The target is a zinc-ribbon domain-containing protein from Oscillospiraceae, or possibly one domain of it.

Target sequence: MAMNNCPRCGKQIPDAVQACPGCGYVLEEYKVTVQGRHSSAATAVAALREVCGYTPDRAAQVLNAMPEVVYTTAALEEAVHMAQLLSDAGFDVALYGKEGQVCFQRDLKD

Starting minibinder sequence: GIHTFVFRTKVPKSLLAELEKMQRFLFGYMEAAIKKGKPPKLEIREKVSKSGIEMDAEINLTEEEAEELLSTLRKIFPDLKIELEKQ

Predicted structure:
């Protein structure tokens, strides 16, 4: 069973809990957003389908509604990896921390 | 006191993997600080272009902590030209 430390009090807790039993800190998920694209619409749709497993309709909806959250996870390493994959696929990305702060942002320049 | 510092580097794309290792180190640094109380605020911003990648890692530290972190980063990542700026 994977264990995390509470960001507030440091007590070891299982990954699956939503709140630290010791101090009550609510463990929110990390959120990865796509902020803009630097590829064609067709290429961006294919990338969202490959990376996020979306249907063509969902991928198109995301592209029309950016900035949009496309991935959530309790694990920072998974969020960082997803952000990097989406950046490699031609998106501007932002990763929001568990308290809503920006932790990582990568913008592509031409 | 606590100030805002920016750790800045500009690298060719051939060093992207090394830059990503530095990013993982910085996230680990932030997580270790969480165990000691309220974590320092860390924000990493990158701009990717034809010439390479420009990275700014903004973090709230004392001057002593910032110099110590700079020394550590330069030792671990000698191929990254890391500059420190106080905001």
């Amino acid at each position: 069973m994977a264990m995390n430390n509470c960001p507030r009090c440091g007590k070891q807790i299982p990954d699956a809990v939503q709140a630290c039993p010791g101090c009550g800190y609510v463990l929110e998920e990390y959120k990865v957003t796509v902020q803009g694209r630097h590829s064609s619409a067709a290429t961006a749709v294919a990338a969202l389908r490959e990376v996020c497993g979306y249907t063509p309709d969902r991928a198109a909806q995301v592209l029309n509604a950016m900035p949009e959250v496309v991935y959530t996870t309790a694990a920072l390493e998974e969020a960082v990896h997803m952000a990097q994959l989406l950046s490699d696929a031609g998106f501007d990305v932002a990763l929001y921390g568990k308290e809503g702060q920006v932790c990582f942002q990568r913008d592509l320049k031409d | 006191g606590i100030h805002t510092f920016v750790f800045r580097t500009k690298v060719p794309k051939s060093l992207l993997a090394e830059l990503e290792k530095m990013q993982r180190f910085l996230f680990g640094y932030m997580e270790a600080a969480i165990k000691k109380g309220k974590p320092p605020k860390l924000e990493i911003r990158e701009k990717v272009s034809k010439s390479g990648i420009e990275m700014d890692a903004e973090i709230n530290l004392t001057e002593e902590e910032a110099e110590e972190l700079l020394s550590t980063l330069r030792k671990i990542f000698p191929d990254l030209k890391i500059e420190l700026e106080k905001q």

All structures and binding outcomes described here are computed predictions, not measurements.

## Design 1: positions 43 and 46

The binder's second strand takes two mutations, Glu43 to Leu and Glu46 to Asn, and predicted binding is reduced. In the starting design, Glu43 rests against target Val102. Glu46 lies against target Phe104 and Arg106, forms a salt bridge with that arginine, and makes backbone hydrogen bonds with Gln105 and Asp107. The variant cannot be placed reliably on the target. A shorter, neutral asparagine cannot keep the salt bridge, which is a plausible cause, though Leu43 may share the responsibility.

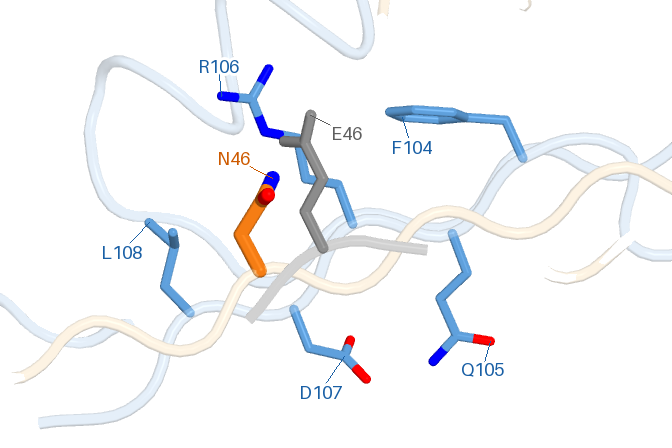
Binder Glu46 to Asn beside target Phe104, Gln105, Arg106, Asp107 and Leu108, with the old side chain in gray, the new one in orange and target residues in blue. Each close-up shows one of several predicted models, with close polar atoms joined by dashes; the text follows the consensus of the predictions, so the two can differ.

## Design 2: position 9

Mutating Thr9 to Val, in the binder's first strand, gives a poorer predicted binder. Thr9 has no consistent contact with the target, and the variant's placement is uncertain, so the contacts offer no explanation. Valine is similar in shape but lacks the hydroxyl, which might matter within the binder's own fold.

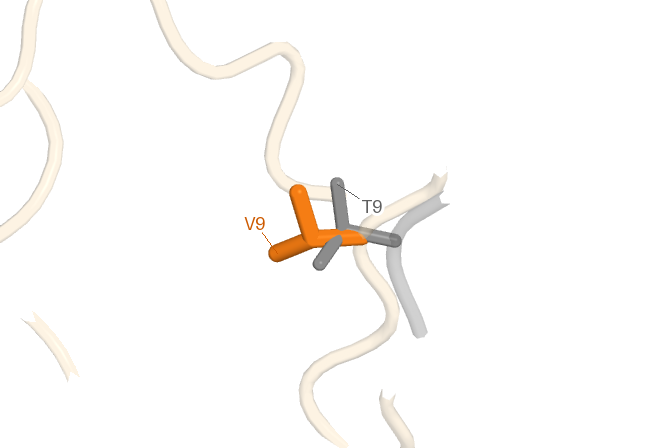
Binder Thr9 to Val, with no target residue near enough to be drawn.

## Design 3: position 27

Phe27 to Tyr, in the binder's first helix, is predicted to diminish binding. The phenylalanine sits against Leu76 and Val80, a hydrophobic patch on a target helix, while the tyrosine variant finds no dependable binding position. The added hydroxyl may be hard to accommodate on a surface with little to hydrogen-bond to.

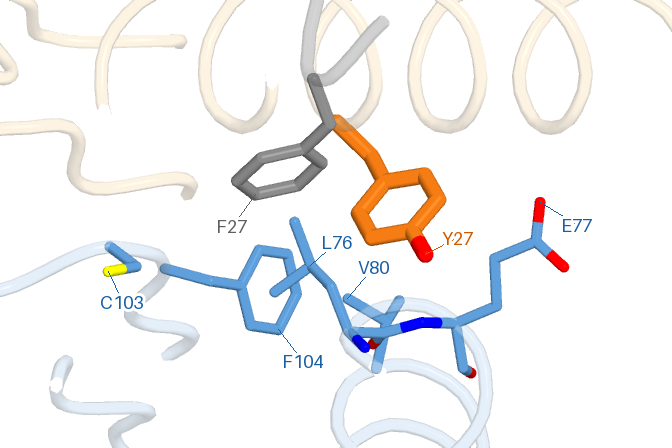
Binder Phe27 to Tyr, with target Leu76, Glu77, Val80, Cys103 and Phe104.

## Design 4: positions 23 and 47

With Gln23 to Tyr in the binder's first helix and Lys47 to Arg in its second strand, predicted binding is reduced. Gln23 originally hydrogen-bonds to target Gln84, and Lys47 lies alongside target Lys109. The new complex is too uncertain to read contacts from. Arginine preserves the charge, whereas tyrosine puts a large ring against the target, so crowding at position 23 is a reasonable but unconfirmed guess.

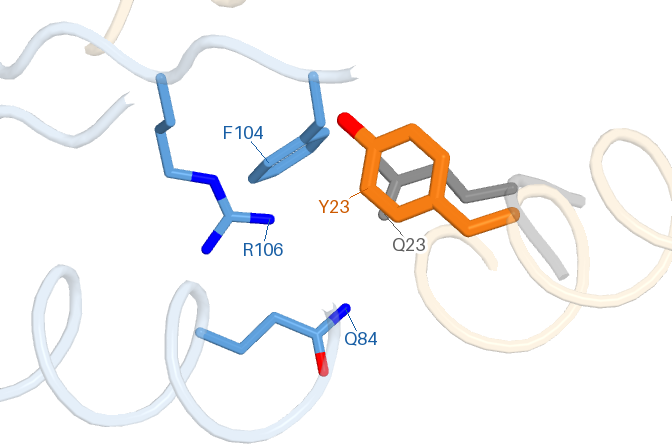
Binder Gln23 to Tyr, overlaid on the earlier design's pose, with target Gln84, Phe104 and Arg106.

## Design 5: positions 31 and 45

This design combines Glu31 to Asp in the first helix with Arg45 to Tyr in the second strand, and it is a poorer predicted binder. Before mutation, Glu31 only grazes target Leu76, while Arg45 lies against target Gln105 and hydrogen-bonds to it. No reliable arrangement emerges afterward. The ring may fail to replace arginine's flexible hydrogen bonding, or aspartate may weaken the helix. The starting design remains the best so far.

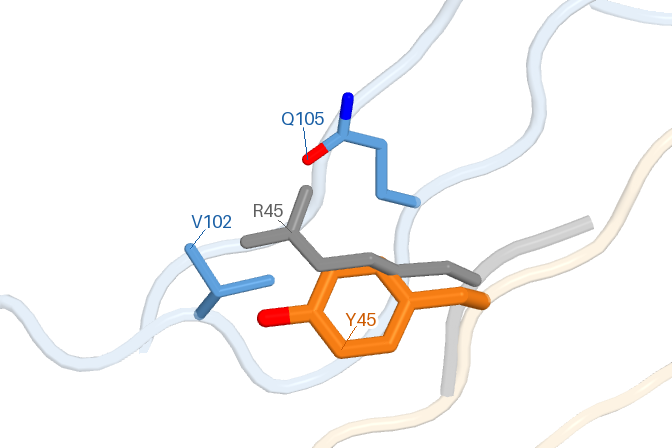
Binder Arg45 to Tyr, with target Val102 and Gln105.

## Design 6: positions 24 and 48

Arg24 to Gln in the first helix, together with Val48 to Ile in the second strand, is predicted to boost binding greatly. Neither residue at position 24 holds a consistent target contact here. Like the valine, Ile48 nestles against target Arg106 and Leu108 and makes backbone hydrogen bonds with Asp107 and Lys109. Elsewhere, binder Gln23 loses its hydrogen bond to target Gln84.

These contacts do not account for so large a gain. Isoleucine may fill the space beside Leu108 more fully, and removing the arginine may help the helix settle, but neither mutation is tested alone. Both are carried forward in the new best design so far.

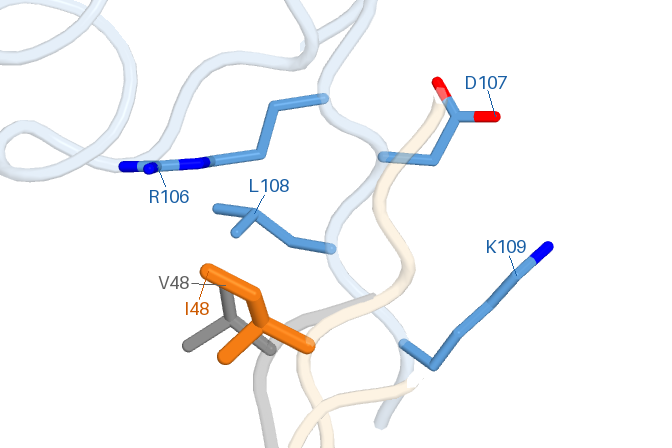
Binder Val48 to Ile, with target Arg106, Asp107, Leu108 and Lys109.

## Design 7: positions 43 and 76

Predicted binding is sharply reduced by Glu43 to Val in the second strand plus Ile76 to Lys in the binder's second helix. Glu43 touches target Val102, binder Ile76 has no regular target contact, and the variant has no trustworthy placement. If Ile76 helps hold the binder's core together, a charged lysine could disturb the fold, though this pair alone cannot show that.

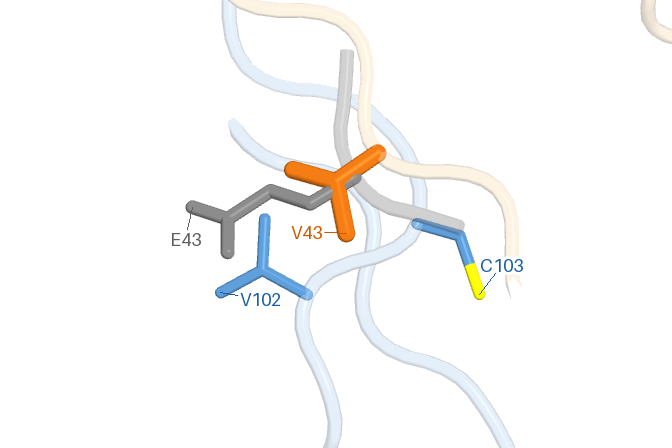
Binder Glu43 to Val, with target Val102 and Cys103.

## Design 8: position 49

Ser49 to Thr, in the binder's second strand, makes a much poorer predicted binder. The serine only brushes target Lys109, and with threonine the binder's position becomes uncertain. Threonine usually suits strands, and so light a contact does not explain the drop. Its extra methyl group may be awkward next to the loop that follows.

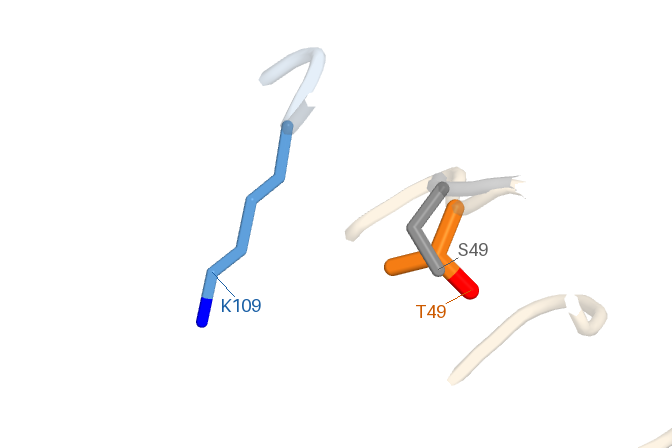
Binder Ser49 to Thr, with target Lys109.

## Design 9: positions 20 and 31

Glu20 to Asn and Glu31 to Ile, both in the first helix, are together predicted to diminish binding severely. In the best design so far, Glu20 rests on target Gln84 and forms a salt bridge with Arg106, while Glu31 sits against target Leu76. The variant does not dock convincingly. Either the loss of that salt bridge or the branched side chain at position 31 could be responsible.

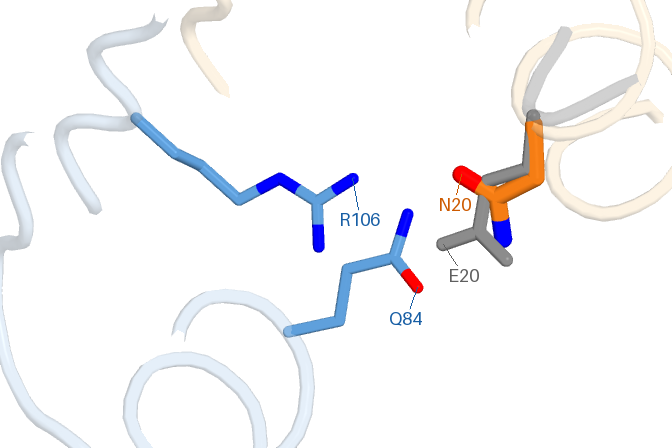
Binder Glu20 to Asn, overlaid on the earlier design's pose, with target Gln84 and Arg106.

## Design 10: positions 20 and 43

When Glu20 to Asn is paired with Glu43 to Val, predicted binding is improved. Asn20 stays against target Gln84, adds a hydrogen bond to it involving the backbone, and replaces the salt bridge to Arg106 with a hydrogen bond. Val43 only skims target Val102 and Cys103. Binder Gln23 now hydrogen-bonds to target Gln84 and Arg106 and leans on Phe104.

The richer polar network may explain the gain, although neither mutation is isolated. Both are kept in the new best design so far. Their tolerance here points to Ile76 to Lys and Glu31 to Ile as the likelier causes of the losses in designs 7 and 9.

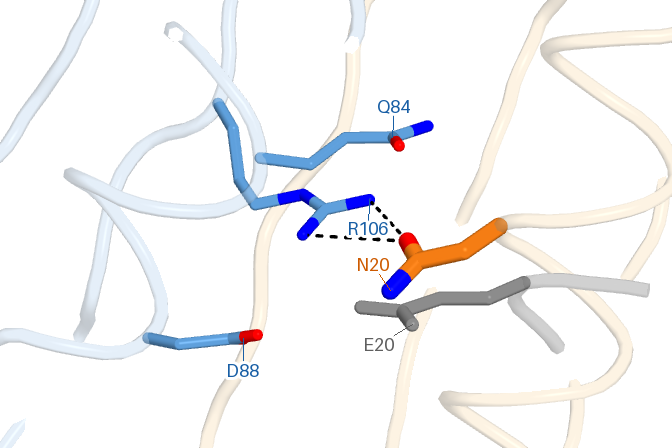
Binder Glu20 to Asn, with target Gln84, Asp88 and Arg106.

## Design 11: positions 16 and 37

Leu16 to Trp in the first helix and Gly37 to Tyr in a loop yield a far poorer predicted binder. Leu16 makes only glancing contact with target Asp88 and Arg106, and Gly37 has no lasting contact. The variant cannot be positioned with confidence. Tryptophan may crowd the charged edge of the site, or the loop may need a backbone shape that glycine adopts most easily.

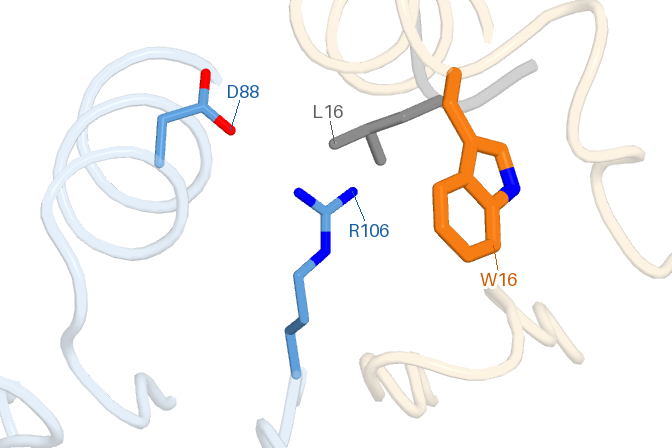
Binder Leu16 to Trp, overlaid on the earlier design's pose, with target Asp88 and Arg106.

## Design 12: position 19

Leu19 to Ile, in the first helix, is predicted to boost binding. The leucine has no consistent target contact, and the isoleucine just reaches target Arg106. Binder Gln23 gains contact with target Val80 while giving up its hydrogen bond to Arg106. With so little direct contact, the benefit may come from a subtle change in how the helix is seated. This becomes the best design so far.

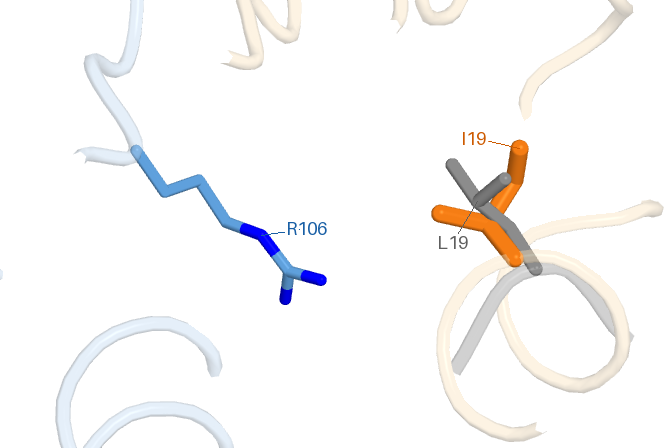
Binder Leu19 to Ile, with target Arg106.

## Design 13: positions 24 and 44

Predicted binding is reduced with Gln24 to Leu in the first helix and Ile44 to Leu in the second strand. By this stage, Gln24 lies against target Val80 and hydrogen-bonds to the backbone of Glu77. Leu24 keeps only the Val80 contact. Leu44 retains isoleucine's contact with target Phe104 and its backbone hydrogen bonds with Cys103 and Gln105. The visible loss is at position 24, but that does not establish the cause.

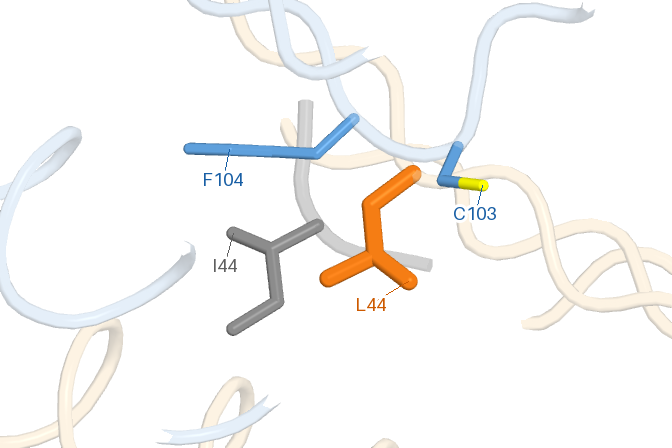
Binder Ile44 to Leu, with target Cys103 and Phe104.

## Design 14: position 24

Gln24 to Leu on its own leaves predicted binding essentially unchanged. Leucine again touches target Val80 without bonding to Glu77, so that hydrogen bond appears dispensable, perhaps offset by hydrophobic contact. This implicates Ile44 to Leu in design 13. Isoleucine branches close to the backbone, which favors strands and may fit Phe104 better. The best design so far keeps Gln24.

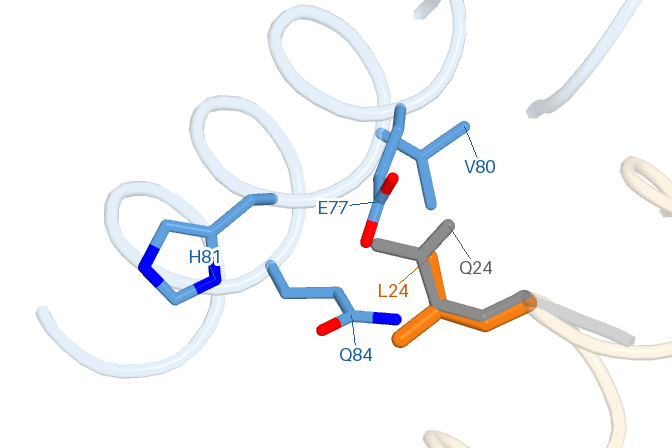
Binder Gln24 to Leu, with target Glu77, Val80, His81 and Gln84.

## Design 15: positions 30 and 48

The pairing of Met30 to Arg in the first helix with Ile48 to Arg in the second strand is predicted to diminish binding substantially. Met30 grazes target Leu76, and Arg30 is similarly peripheral, brushing target Tyr30, Leu76 and Gln101. Arg48 still touches target Leu108 and gains a salt bridge with Asp88, but it brings positive charge close to Arg106 and loses the backbone hydrogen bonds with Asp107 and Lys109.

Binder Gln23 and Gln24 gain hydrogen bonds to target Arg106 and Gln84, respectively, while the Gln23 contact with Val80, the Gln24 bond to Glu77 and the Glu46 contact with Phe104 disappear. Repulsion and broken strand pairing probably outweigh the new bonds, though Arg30 may contribute.

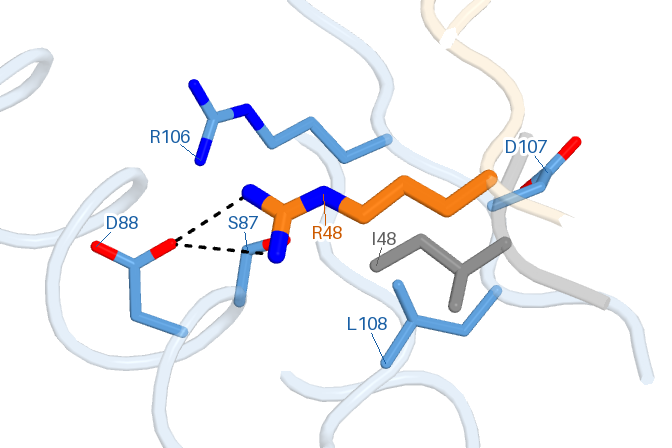
Binder Ile48 to Arg, with target Ser87, Asp88, Arg106, Asp107 and Leu108.

## Design 16: positions 20 and 24

Asn20 to Asp with Gln24 to Leu, both in the first helix, produces a poorer predicted binder. Asp20 remains against target Gln84 and forms a salt bridge with Arg106, but loses the hydrogen bond to Gln84. Leu24 again keeps only its Val80 contact. Binder Gln23 leaves target Val80 and bonds to Arg106, and binder Glu46 loses contact with target Phe104.

Since Leu24 alone makes little difference, aspartate is the likely cause. A salt bridge here seems not to repay the lost hydrogen bond and packing.

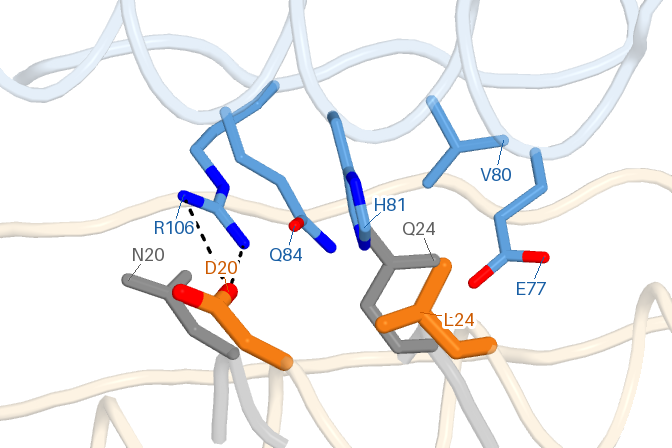
Binder Asn20 to Asp and Gln24 to Leu, with target Glu77, Val80, His81, Gln84 and Arg106.

## Design 17: position 23

Gln23 to Thr, in the first helix, improves predicted binding. Glutamine touches target Val80 and Phe104 and hydrogen-bonds to Gln84, whereas threonine keeps only the Phe104 contact. Fewer contacts do not explain a gain, but a compact side chain may let the helix sit more comfortably, which would also fit the result with bulky tyrosine in design 4. The mutation is kept.

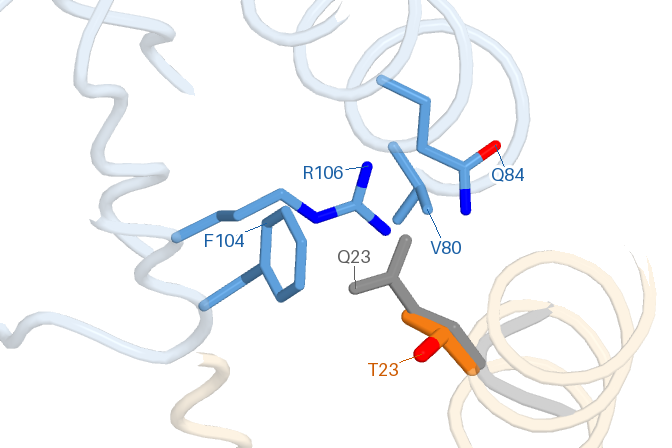
Binder Gln23 to Thr, with target Val80, Gln84, Phe104 and Arg106.

## What the predictions favor

Design 17 is the best overall, a far better predicted binder than the start, with a confidently modelled interface. It carries Leu19 to Ile, Glu20 to Asn, Gln23 to Thr, Arg24 to Gln, Glu43 to Val and Val48 to Ile.

Final sequence: GIHTFVFRTKVPKSLLAEINKMTQFLFGYMEAAIKKGKPPKLVIREKISKSGIEMDAEINLTEEEAEELLSTLRKIFPDLKIELEKQ

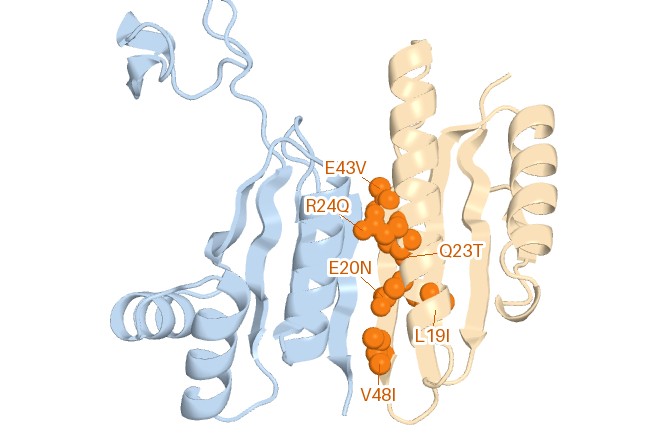
The whole final complex, with the target in pale blue, the binder in pale orange and side chains that differ from the start as orange spheres.

The predictions favor a binder strand that pairs with the target backbone from Cys103 to Lys109, through binder positions 44, 46 and 48. Isoleucine suits position 44 against Phe104 and position 48 against Arg106 and Leu108, with a glutamate at 46 to pair with Arg106. Binder Ser49 and Lys50 extend the contact to target Lys109 and Asp110.

On the binder's first helix, they favor phenylalanine at 27 to cover target Leu76, Val80, Cys103 and Phe104, with Glu31 beside Leu76. Position 20 does best with neutral asparagine, bonding to target Gln84 and Arg106. Compact threonine suits position 23 against Phe104, isoleucine is preferred to leucine at 19, and position 24 accepts glutamine or leucine against Val80.

The clearest things to avoid in the binder are tyrosine at 27, threonine at 49 and valine at 9. Comparisons between designs also argue against leucine at 44, aspartate at 20, isoleucine at 31 and lysine at 76. Arginine at 48 and large rings at 16, 23, 37 or 45 are suspect, though each appears only alongside another mutation. At this site, an added salt bridge is not favored when it comes at the expense of strand pairing or close packing.